# Single-residue variants of a minibinder against N-carbamoylputrescine amidase

The target is a bacterial N-carbamoylputrescine amidase, an enzyme of polyamine biosynthesis.

Target sequence: MVKVSAIQMQMSDDRDSNVSKAEALVRESHANGAQIILLPELFSSLYFCKDMDEKYFSLAQELKNNSLIERFSQLAKELSVVILVSYFEKSEEDYFNSLVVVDASGKIMDNYRKTHIPDGPGYEEKFYFKPGDTGFKVYDTAYGKIGIGICWDQWFCETARALTLMGAEIIFYPTAIGSEPEIHLDSKEHWQRVQMGHAATNTVPVVVANRIGEEVGESCSLTFYGSSFITDYTGTKIAEASRDKEEIIYADFDLEDNAKQREYWGLIRDRKPKAYKILCE

Starting binder, 91 residues: GGSDEERRRREHRRLRREIRQALWALYRVAKDVRRRLRARGLEEGFLPYWNAFKMFYYLFQEGDFDNDEQRVLLAAVRDLYRQVKAIQDAL

A model of the two together, with the target as the first chain:
């Protein structure tokens, strides 16, 4: 059995406050038995991508000697937990939306760079981030083999399938999603359904952590709709957070039993890759 | 000079720096124009220029261009800059 948590929290413009809150919630997760702990996408700041403003590039940090990552490395080691740490990455003249997996020993594993970068009112990520060049990643941690997709990655069925083929036993999606500033659209049901479907078709559980609250920008305001959730291997929601409260949600997985169910259903075994050439165009 | 390949690589880096500088100049002028037109309720007519800036910026960020392609991109960015600057000056 492995216990996971997804942290749903509100951010402010005070980086130290956001990081301290995240640490406290990681400690609370651990106290309730969680072994793999997911924080929301870019949790150390407001979602600056609601504005196209060059000043926000100063928030980026390199992977090496990264003070945010080092704090969570120490925390992971202290608590013997795996922590998934989203951060704004600078690498030479390029910028990425990135995540590191910190193993239970405190080991900082290779980073993942978000592959699919959204673009649109309120979600101007292409201004800040290049498409990731790391490929999809699966990490062999102390508590299981985990796959990572960041926010927009979760919408693409190719993400979940690739992670499953690479051996992910659980897929984690740090997220920042909410209102659409220019149209009347509440995407929450669609957003959850897409991921539930991906969990179902791959017979792999999915864990999703979103932020909450209204964040006011120069160009627009966004209200993040929370609704963090966890599915079992059938894609059924087994835990769900509110739209507007800070909270931690939990699930327990029997990874060995899940693997037996995945083998029994044979959805991976019965694939016909020769028929799928169009998917690589 | 050095080898033709070394000269080509130096020119590639130079063109990339020039495109980046031109894109940032364009960004700043276009942002100012958009903000001022929005305050007057006239933003809609400017959105094609803003979207063209975004397209060039994304091509620059995501593209793997040779020197001839970079020269075309740089010229296009500079032309858009002149158009947007003219709009700015008229405000």
């Amino acid at each position: 059995m492995v216990k996971v948590s997804a942290i749903q929290m509100q951010m402010s413009d005070d980086r130290d406050s956001n990081v301290s809150k995240a640490e406290a919630l990681v400690r609370e997760s651990h106290a309730n038995g969680a072994q793999i702990i997911l924080l929301p996408e870019l949790f150390s700041s407001l979602y600056f991508c609601k504005d196209m403003d060059e000043k926000y590039f100063s928030l980026a940090q390199e992977l090496k000697n990264n003070s945010l990552i080092e704090r969570f490395s120490q925390l992971a080691k202290e608590l013997s937990v795996v922590i998934l740490v989203s951060y704004f990455e600078k690498s030479e003249e390029d910028y990425f939306n990135s995540l590191v997996v910190v193993d239970a020993s405190g080991k900082i594993m290779d980073n993942y760079r978000k592959t699919h970068i959204p673009d649109g009112p309120g979600y101007e990520e292409k201004f800040y981030f290049k498409p990731g060049d790391t490929g999809f990643k699966v990490y062999d941690t102390a508590y299981g083999k985990i796959g990572i997709g960041i926010c927009w990655d979760q919408w693409f069925c190719e993400t979940a399938r690739a992670l499953t083929l690479m051996g992910a036993e659980i897929i984690f999606y740090p997220t920042a999603i909410g209102s659409e500033p220019e149209i009347h659209l509440d995407s929450k049901e669609h957003w959850q359904r897409v991921q539930m479907g991906h969990a179902a078709t791959n017979t792999v559980p999915v864990v999703v952590a979103n932020r909450i609250g209204e964040e006011v920008g120069e160009s627009c305001s966004l209200t993040f709709y929370g609704s963090s959730f966890i599915t079992d291997y059938t894609g059924t929601k087994i835990a769900e957070a509110s739209r507007d409260k800070e909270e931690i949600i939990y699930a327990d997985f029997d990874l060995e039993d899940n693997a037996k169910q995945r083998e029994y259903w044979g959805l991976i075994r019965d694939r016909k890759p020769k028929a799928y050439k169009i998917l690589c165009e | 000079g050095g080898s033709d390949e070394e000269r080509r690589r130096r020119e590639h880096r130079r063109l990339r720096r020039e495109i980046r500088q031109a894109l940032w100049a364009l960004y700043r002028v276009a942002k100012d124009v958009r903000r001022r037109l929005r305050a007057r309720g006239l933003e809609e007519g400017f959105l094609p220029y803003w979207n063209a800036f975004k397209m060039f910026y994304y091509l620059f960020q995501e593209g793997d261009f040779d020197n001839d392609e970079q020269r075309v991109l740089l010229a296009a960015v500079r032309d858009l800059y002149r158009q947007v600057k003219a709009i700015q000056d008229a405000l």

The target site is built largely from loops, with contributions from helices and a strand. It combines hydrophobic residues (M52, F57, Y95, F127, P131) with many acidic ones (including D53, E54, E92, E93, D94, D119 and E124) and the lysines K126 and K130. The binder faces it with helices 1 and 2.

All structures and changes in binding described here are computed, not measured. Each mutant carries one edit to the binder and is compared with the parent sequence, meaning the best design up to that point.

## 1. W24I

Against the target, the W24I form is predicted to perform better than the parent sequence, and the edit is carried forward. On helix 1, tryptophan lies against target E54, F57 and F127, whereas isoleucine reaches only E54. Binder Y27 and K31 lose contact with target E54 and D53, respectively, but binder R13 meets target E92 and binder R17 forms a salt bridge with target E93. The smaller side chain may let the helix settle toward this acidic loop.

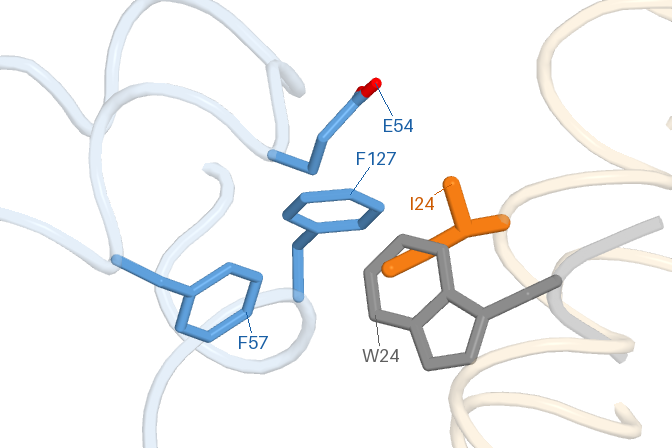
W24I, with the old side chain in gray, the new one in orange and target E54, F57 and F127 in blue. Only one of the repeated predictions is pictured each time, with dashes for its possible hydrogen bonds; the text counts only contacts that most of the models share.

## 2. E62N

E62N is expected to weaken the complex with the target and is not kept. The glutamate, on helix 2, rests against target K126 and P131 and pairs with the lysine's charge. Neutral asparagine retains only the P131 contact, which suggests that the salt bridge matters.

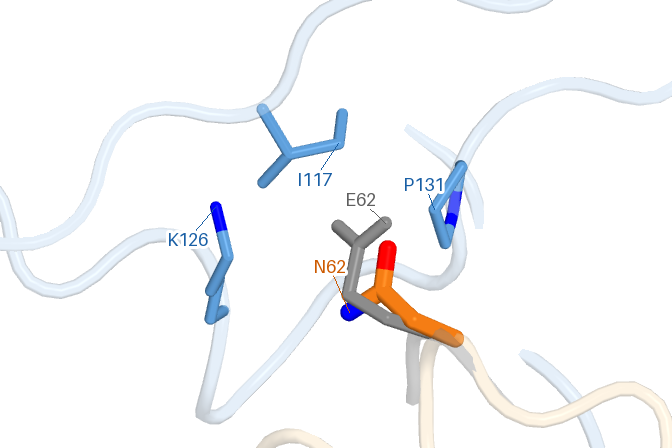
E62N beside target I117, K126 and P131.

## 3. R20G

Modelled binding deteriorates sharply after R20G, so the parent sequence stands. From helix 1, the arginine hydrogen-bonds to the backbone of target E93, forms a salt bridge with D94 and lies against Y95. Glycine replaces none of this, which probably explains the loss. Binder R13 and I24 also lose contacts, and gains at binder Y27 and K31 do not compensate.

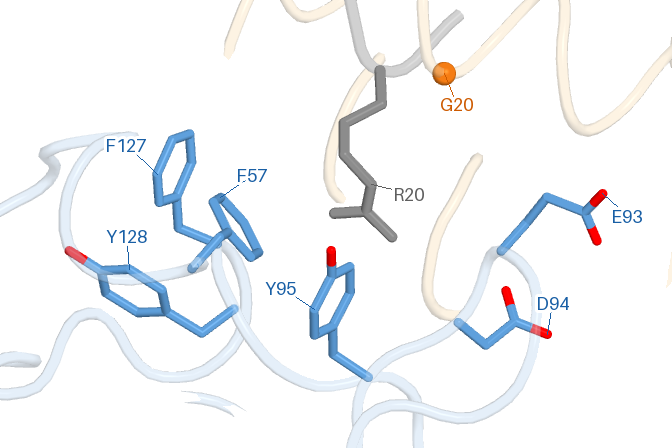
R20G with nearby target residues, including E93, D94 and Y95.

## 4. Y58M

The Y58M substitution is roughly neutral with respect to predicted affinity and is not adopted. The helix 2 tyrosine leans on target K126, which methionine only grazes, while binder Q61 gains a hydrogen bond to the backbone of target F127. Either the ring contributes little or the new bond offsets its removal.

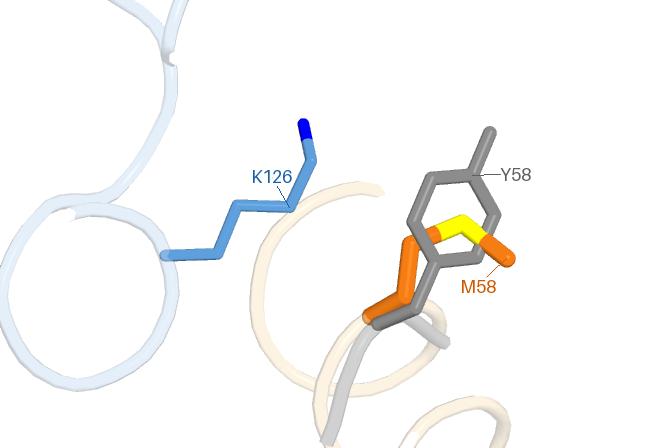
Y58M beside target K126.

## 5. R20D

With R20D, the binder likely ranks far below the parent sequence, which is retained. Aspartate holds none of the arginine's contacts with target E93, D94 and Y95. The binder shifts on the target, and its R16 loses a salt bridge to target D94. Repulsion from this acidic patch may add to the cost of removing arginine.

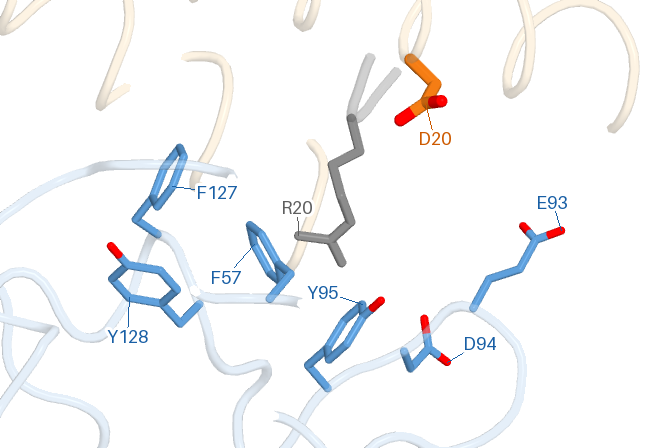
R20D with surrounding target residues, including E93, D94 and Y95.

## 6. R20A

The R20A form is predicted to perform far worse than the parent sequence and is discarded. Alanine makes no lasting contact, and binder R13 and R17 disengage from target E92 and E93. Because alanine is uncharged and favors helices, the loss shared by all three mutants at this position points to the missing arginine, more than to glycine's flexibility or aspartate's charge.

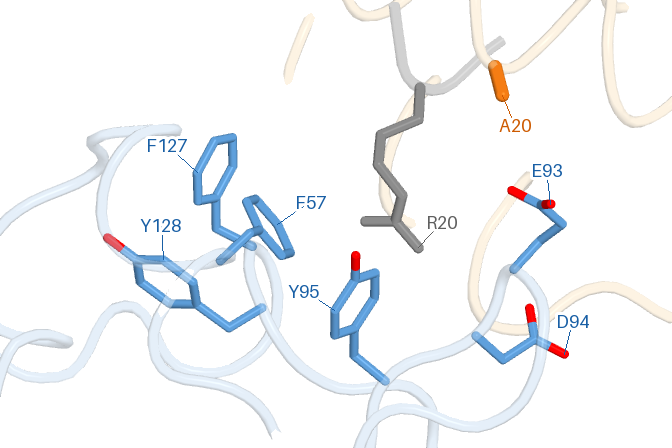
R20A and its target neighbors, including E93, D94 and Y95.

## 7. E62R

E62R is expected to weaken the complex, and glutamate stays. Arginine gives up the salt bridge to target K126 and only brushes K130 and P131. Binder Q61 gains hydrogen bonds to the target backbone, while binder W50 parts from target M52. Together with E62N, this suggests that the position benefits from a negative charge beside the target lysine.

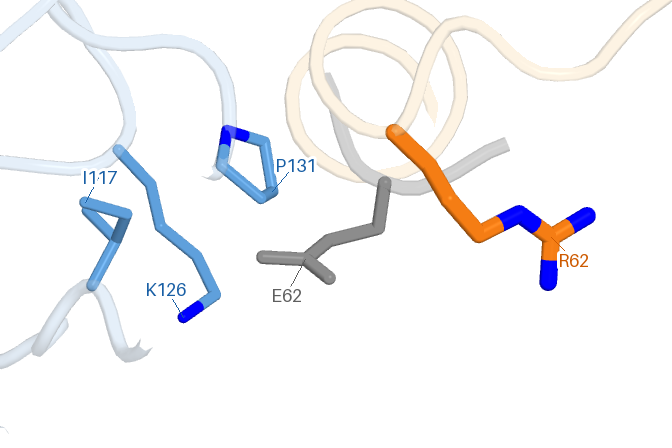
E62R beside target I117, K126 and P131.

## 8. K54N

Computed binding remains comparable after K54N, and the parent sequence is unchanged. The helix 2 lysine forms salt bridges with target D119 and E124. Asparagine has no persistent partner, and binder W50 loses its contact with target M52. These ion pairs appear to add little, perhaps because water competes for the charged groups.

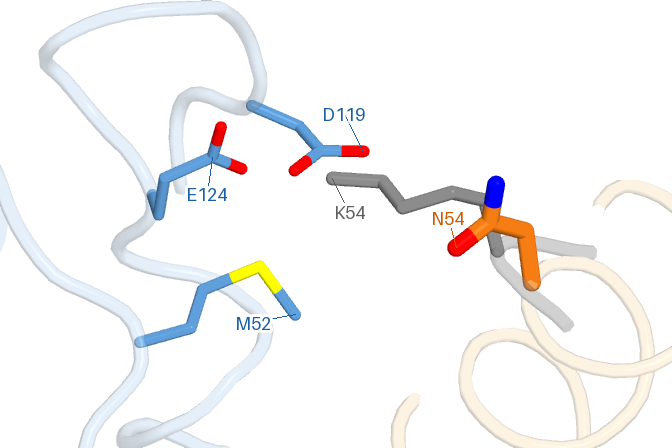
K54N with target M52, D119 and E124.

## 9. R16N

The R16N substitution greatly reduces predicted affinity and is not kept. Although close to the positive target K130, this helix 1 arginine lies against target E93 and pairs with D94. Asparagine only skims E93, and binder R13, R17 and R20 each lose an interaction with the target stretch from E92 to Y95. R16 therefore seems to support a wider arginine network, whose disruption is not offset by new contacts between binder Y58 and target D119.

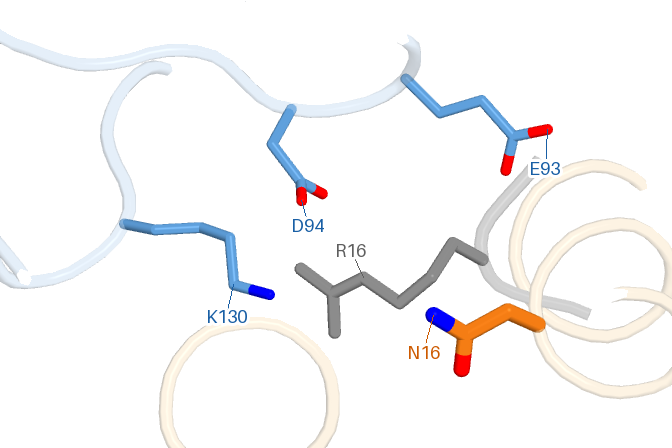
R16N with target E93, D94 and K130.

## 10. Y57I

With Y57I, the binder likely ranks above the parent sequence, and the edit is carried forward with W24I. The helix 2 tyrosine contacts target F127 and hydrogen-bonds to its backbone. Isoleucine forgoes that bond but sits against both K126 and F127, and binder Q61 comes into contact with target K130. A compact nonpolar side chain may fit this surface well enough to outweigh the lost bond.

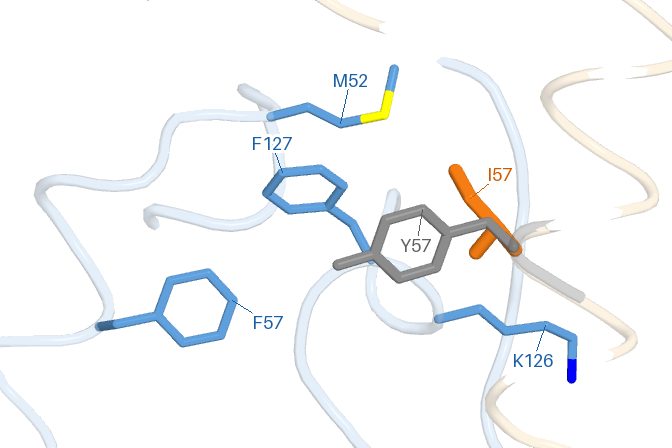
Binder Y57I with target M52, F57, K126 and F127.

## 11. Y27W

The Y27W form is predicted to perform on a par with the parent sequence and is not adopted. On helix 1, tyrosine touches only target M52. Tryptophan hydrogen-bonds to that residue's backbone and spreads over M52, D53, E54 and F127, while binder K31 loses a salt bridge to target E218. The broader contact brings no evident gain, possibly because accommodating the ring has its own cost.

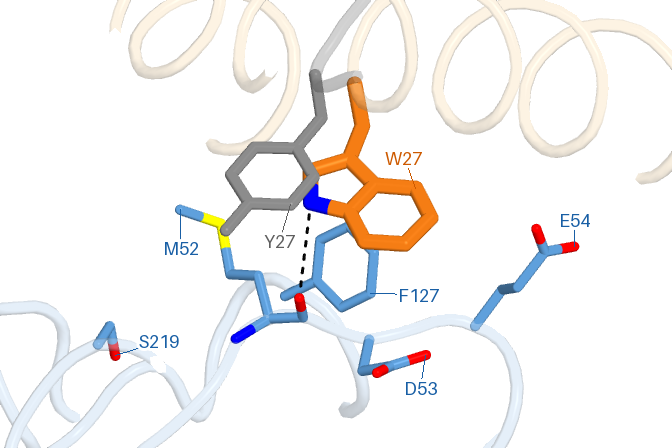
Y27W with target M52, D53, E54, F127 and S219.

## 12. Y27A

Y27A is expected to strengthen the complex, and it joins W24I and Y57I in the parent sequence. Alanine contacts target F127 in place of M52. Binder I24 now reaches target F57, and binder K31 hydrogen-bonds to the backbone of target M52. The small side chain plausibly lets its neighbors seat better than either aromatic ring allows.

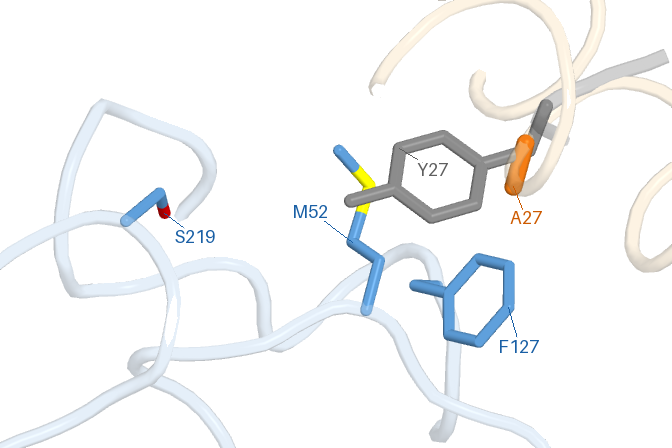
Y27A with target M52, F127 and S219.

## 13. R28E

Modelled binding remains comparable after R28E, which is not carried forward. The helix 1 arginine forms a salt bridge with target E54, whereas glutamate sits near the similarly charged target D53. The contacts alone do not explain why this reversal is tolerated.

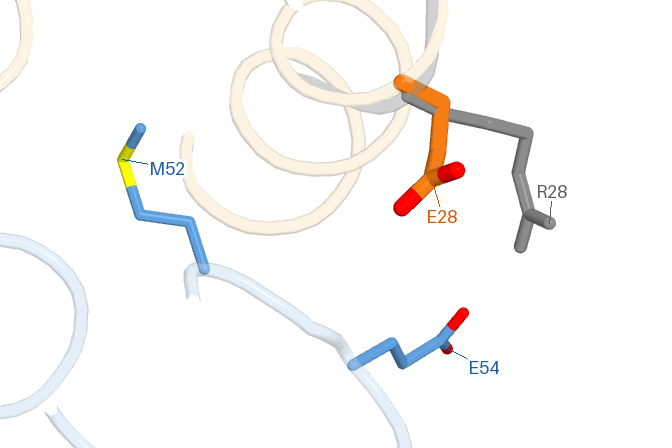
R28E beside target M52 and E54.

## 14. R28M

The R28M substitution is essentially neutral for predicted affinity, and arginine stays. Methionine cannot keep the salt bridge to target E54 and finds no stable contact of its own. Positive, negative and nonpolar side chains fare alike here, implying that the position contributes little.

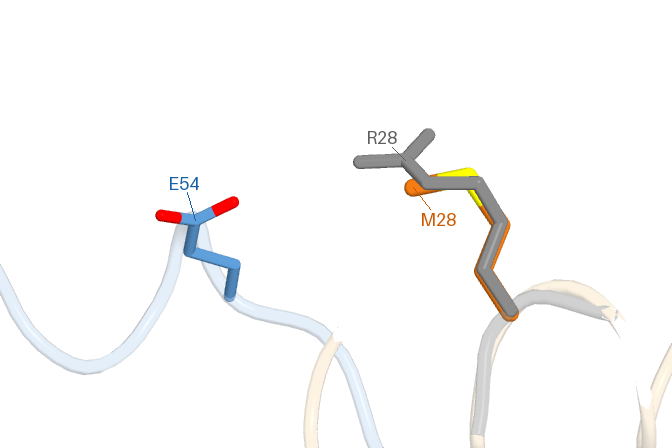
R28M beside target E54.

## 15. K31M

With K31M, the binder likely ranks alongside the parent sequence, which is retained. Methionine preserves this helix 1 position's packing against target M52, but loses the lysine's hydrogen bond to the M52 backbone and its salt bridge to target E218. Those polar interactions appear dispensable.

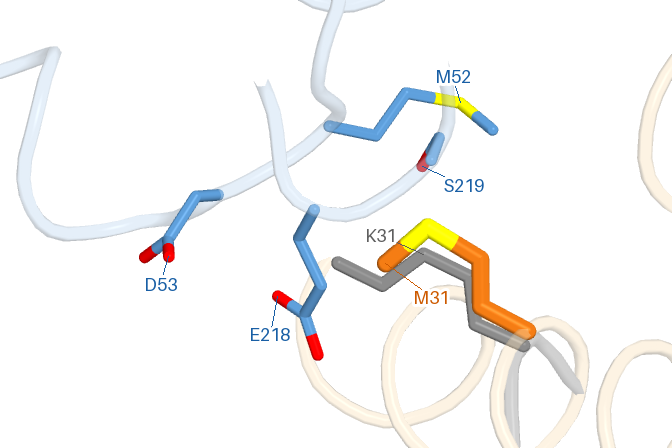
K31M with target M52, D53, E218 and S219.

## 16. F56Y

The F56Y form is predicted to perform on a par with the parent sequence and is not kept. Neither ring at this helix 2 position engages the target consistently, so the added hydroxyl probably has little bearing on the interface.

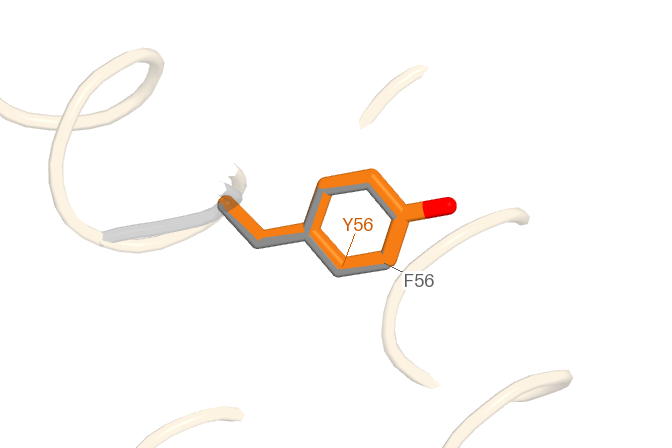
F56Y, with no target residue near enough to be drawn.

## 17. K54R

K54R is expected to leave the strength of the complex about the same, and lysine stays. Arginine conserves the positive charge and the salt bridges to target D119 and E124. Taken with K54N, this suggests a permissive position.

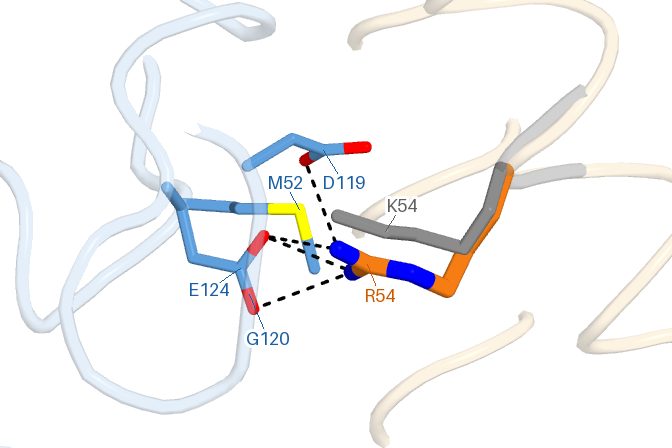
K54R with target M52, D119, G120 and E124.

## Best design and preferences of the site

The best design combines W24I, Y57I and Y27A. It is predicted to bind far better than the starting binder, and its interface is modelled with confidence.

Final sequence: GGSDEERRRREHRRLRREIRQALIALARVAKDVRRRLRARGLEEGFLPYWNAFKMFIYLFQEGDFDNDEQRVLLAAVRDLYRQVKAIQDAL

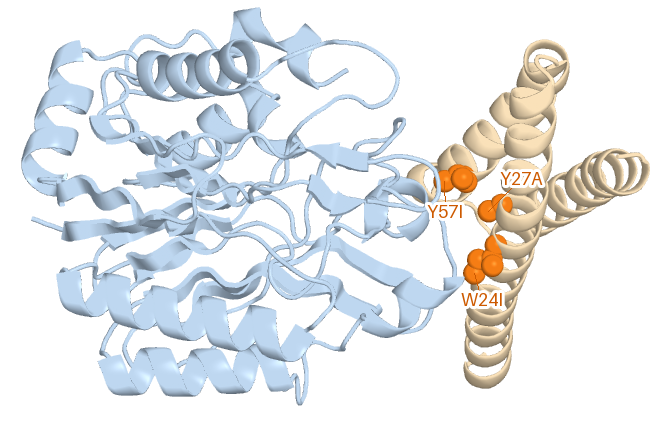
The whole final complex, with the target in pale blue, the binder in pale orange and the side chains that differ from the start as orange spheres.

The predictions most strongly favor arginines at binder positions 16 and 20, facing target E93, D94 and Y95. They also favor glutamate at binder position 62, opposite target K126. Around the hydrophobic patch at target F127, they prefer compact nonpolar side chains to the starting aromatics: isoleucine at binder positions 24 and 57, and alanine at 27.

Binder positions 28, 31, 54, 56 and 58 tolerate the edits tried, even where a salt bridge disappears, so a visible contact need not be an important one. The predictions argue against short neutral residues at binder position 16, short neutral or acidic ones at 20, and neutralizing or reversing the charge at 62. They offer no reward for enlarging position 27 simply to touch more of the target.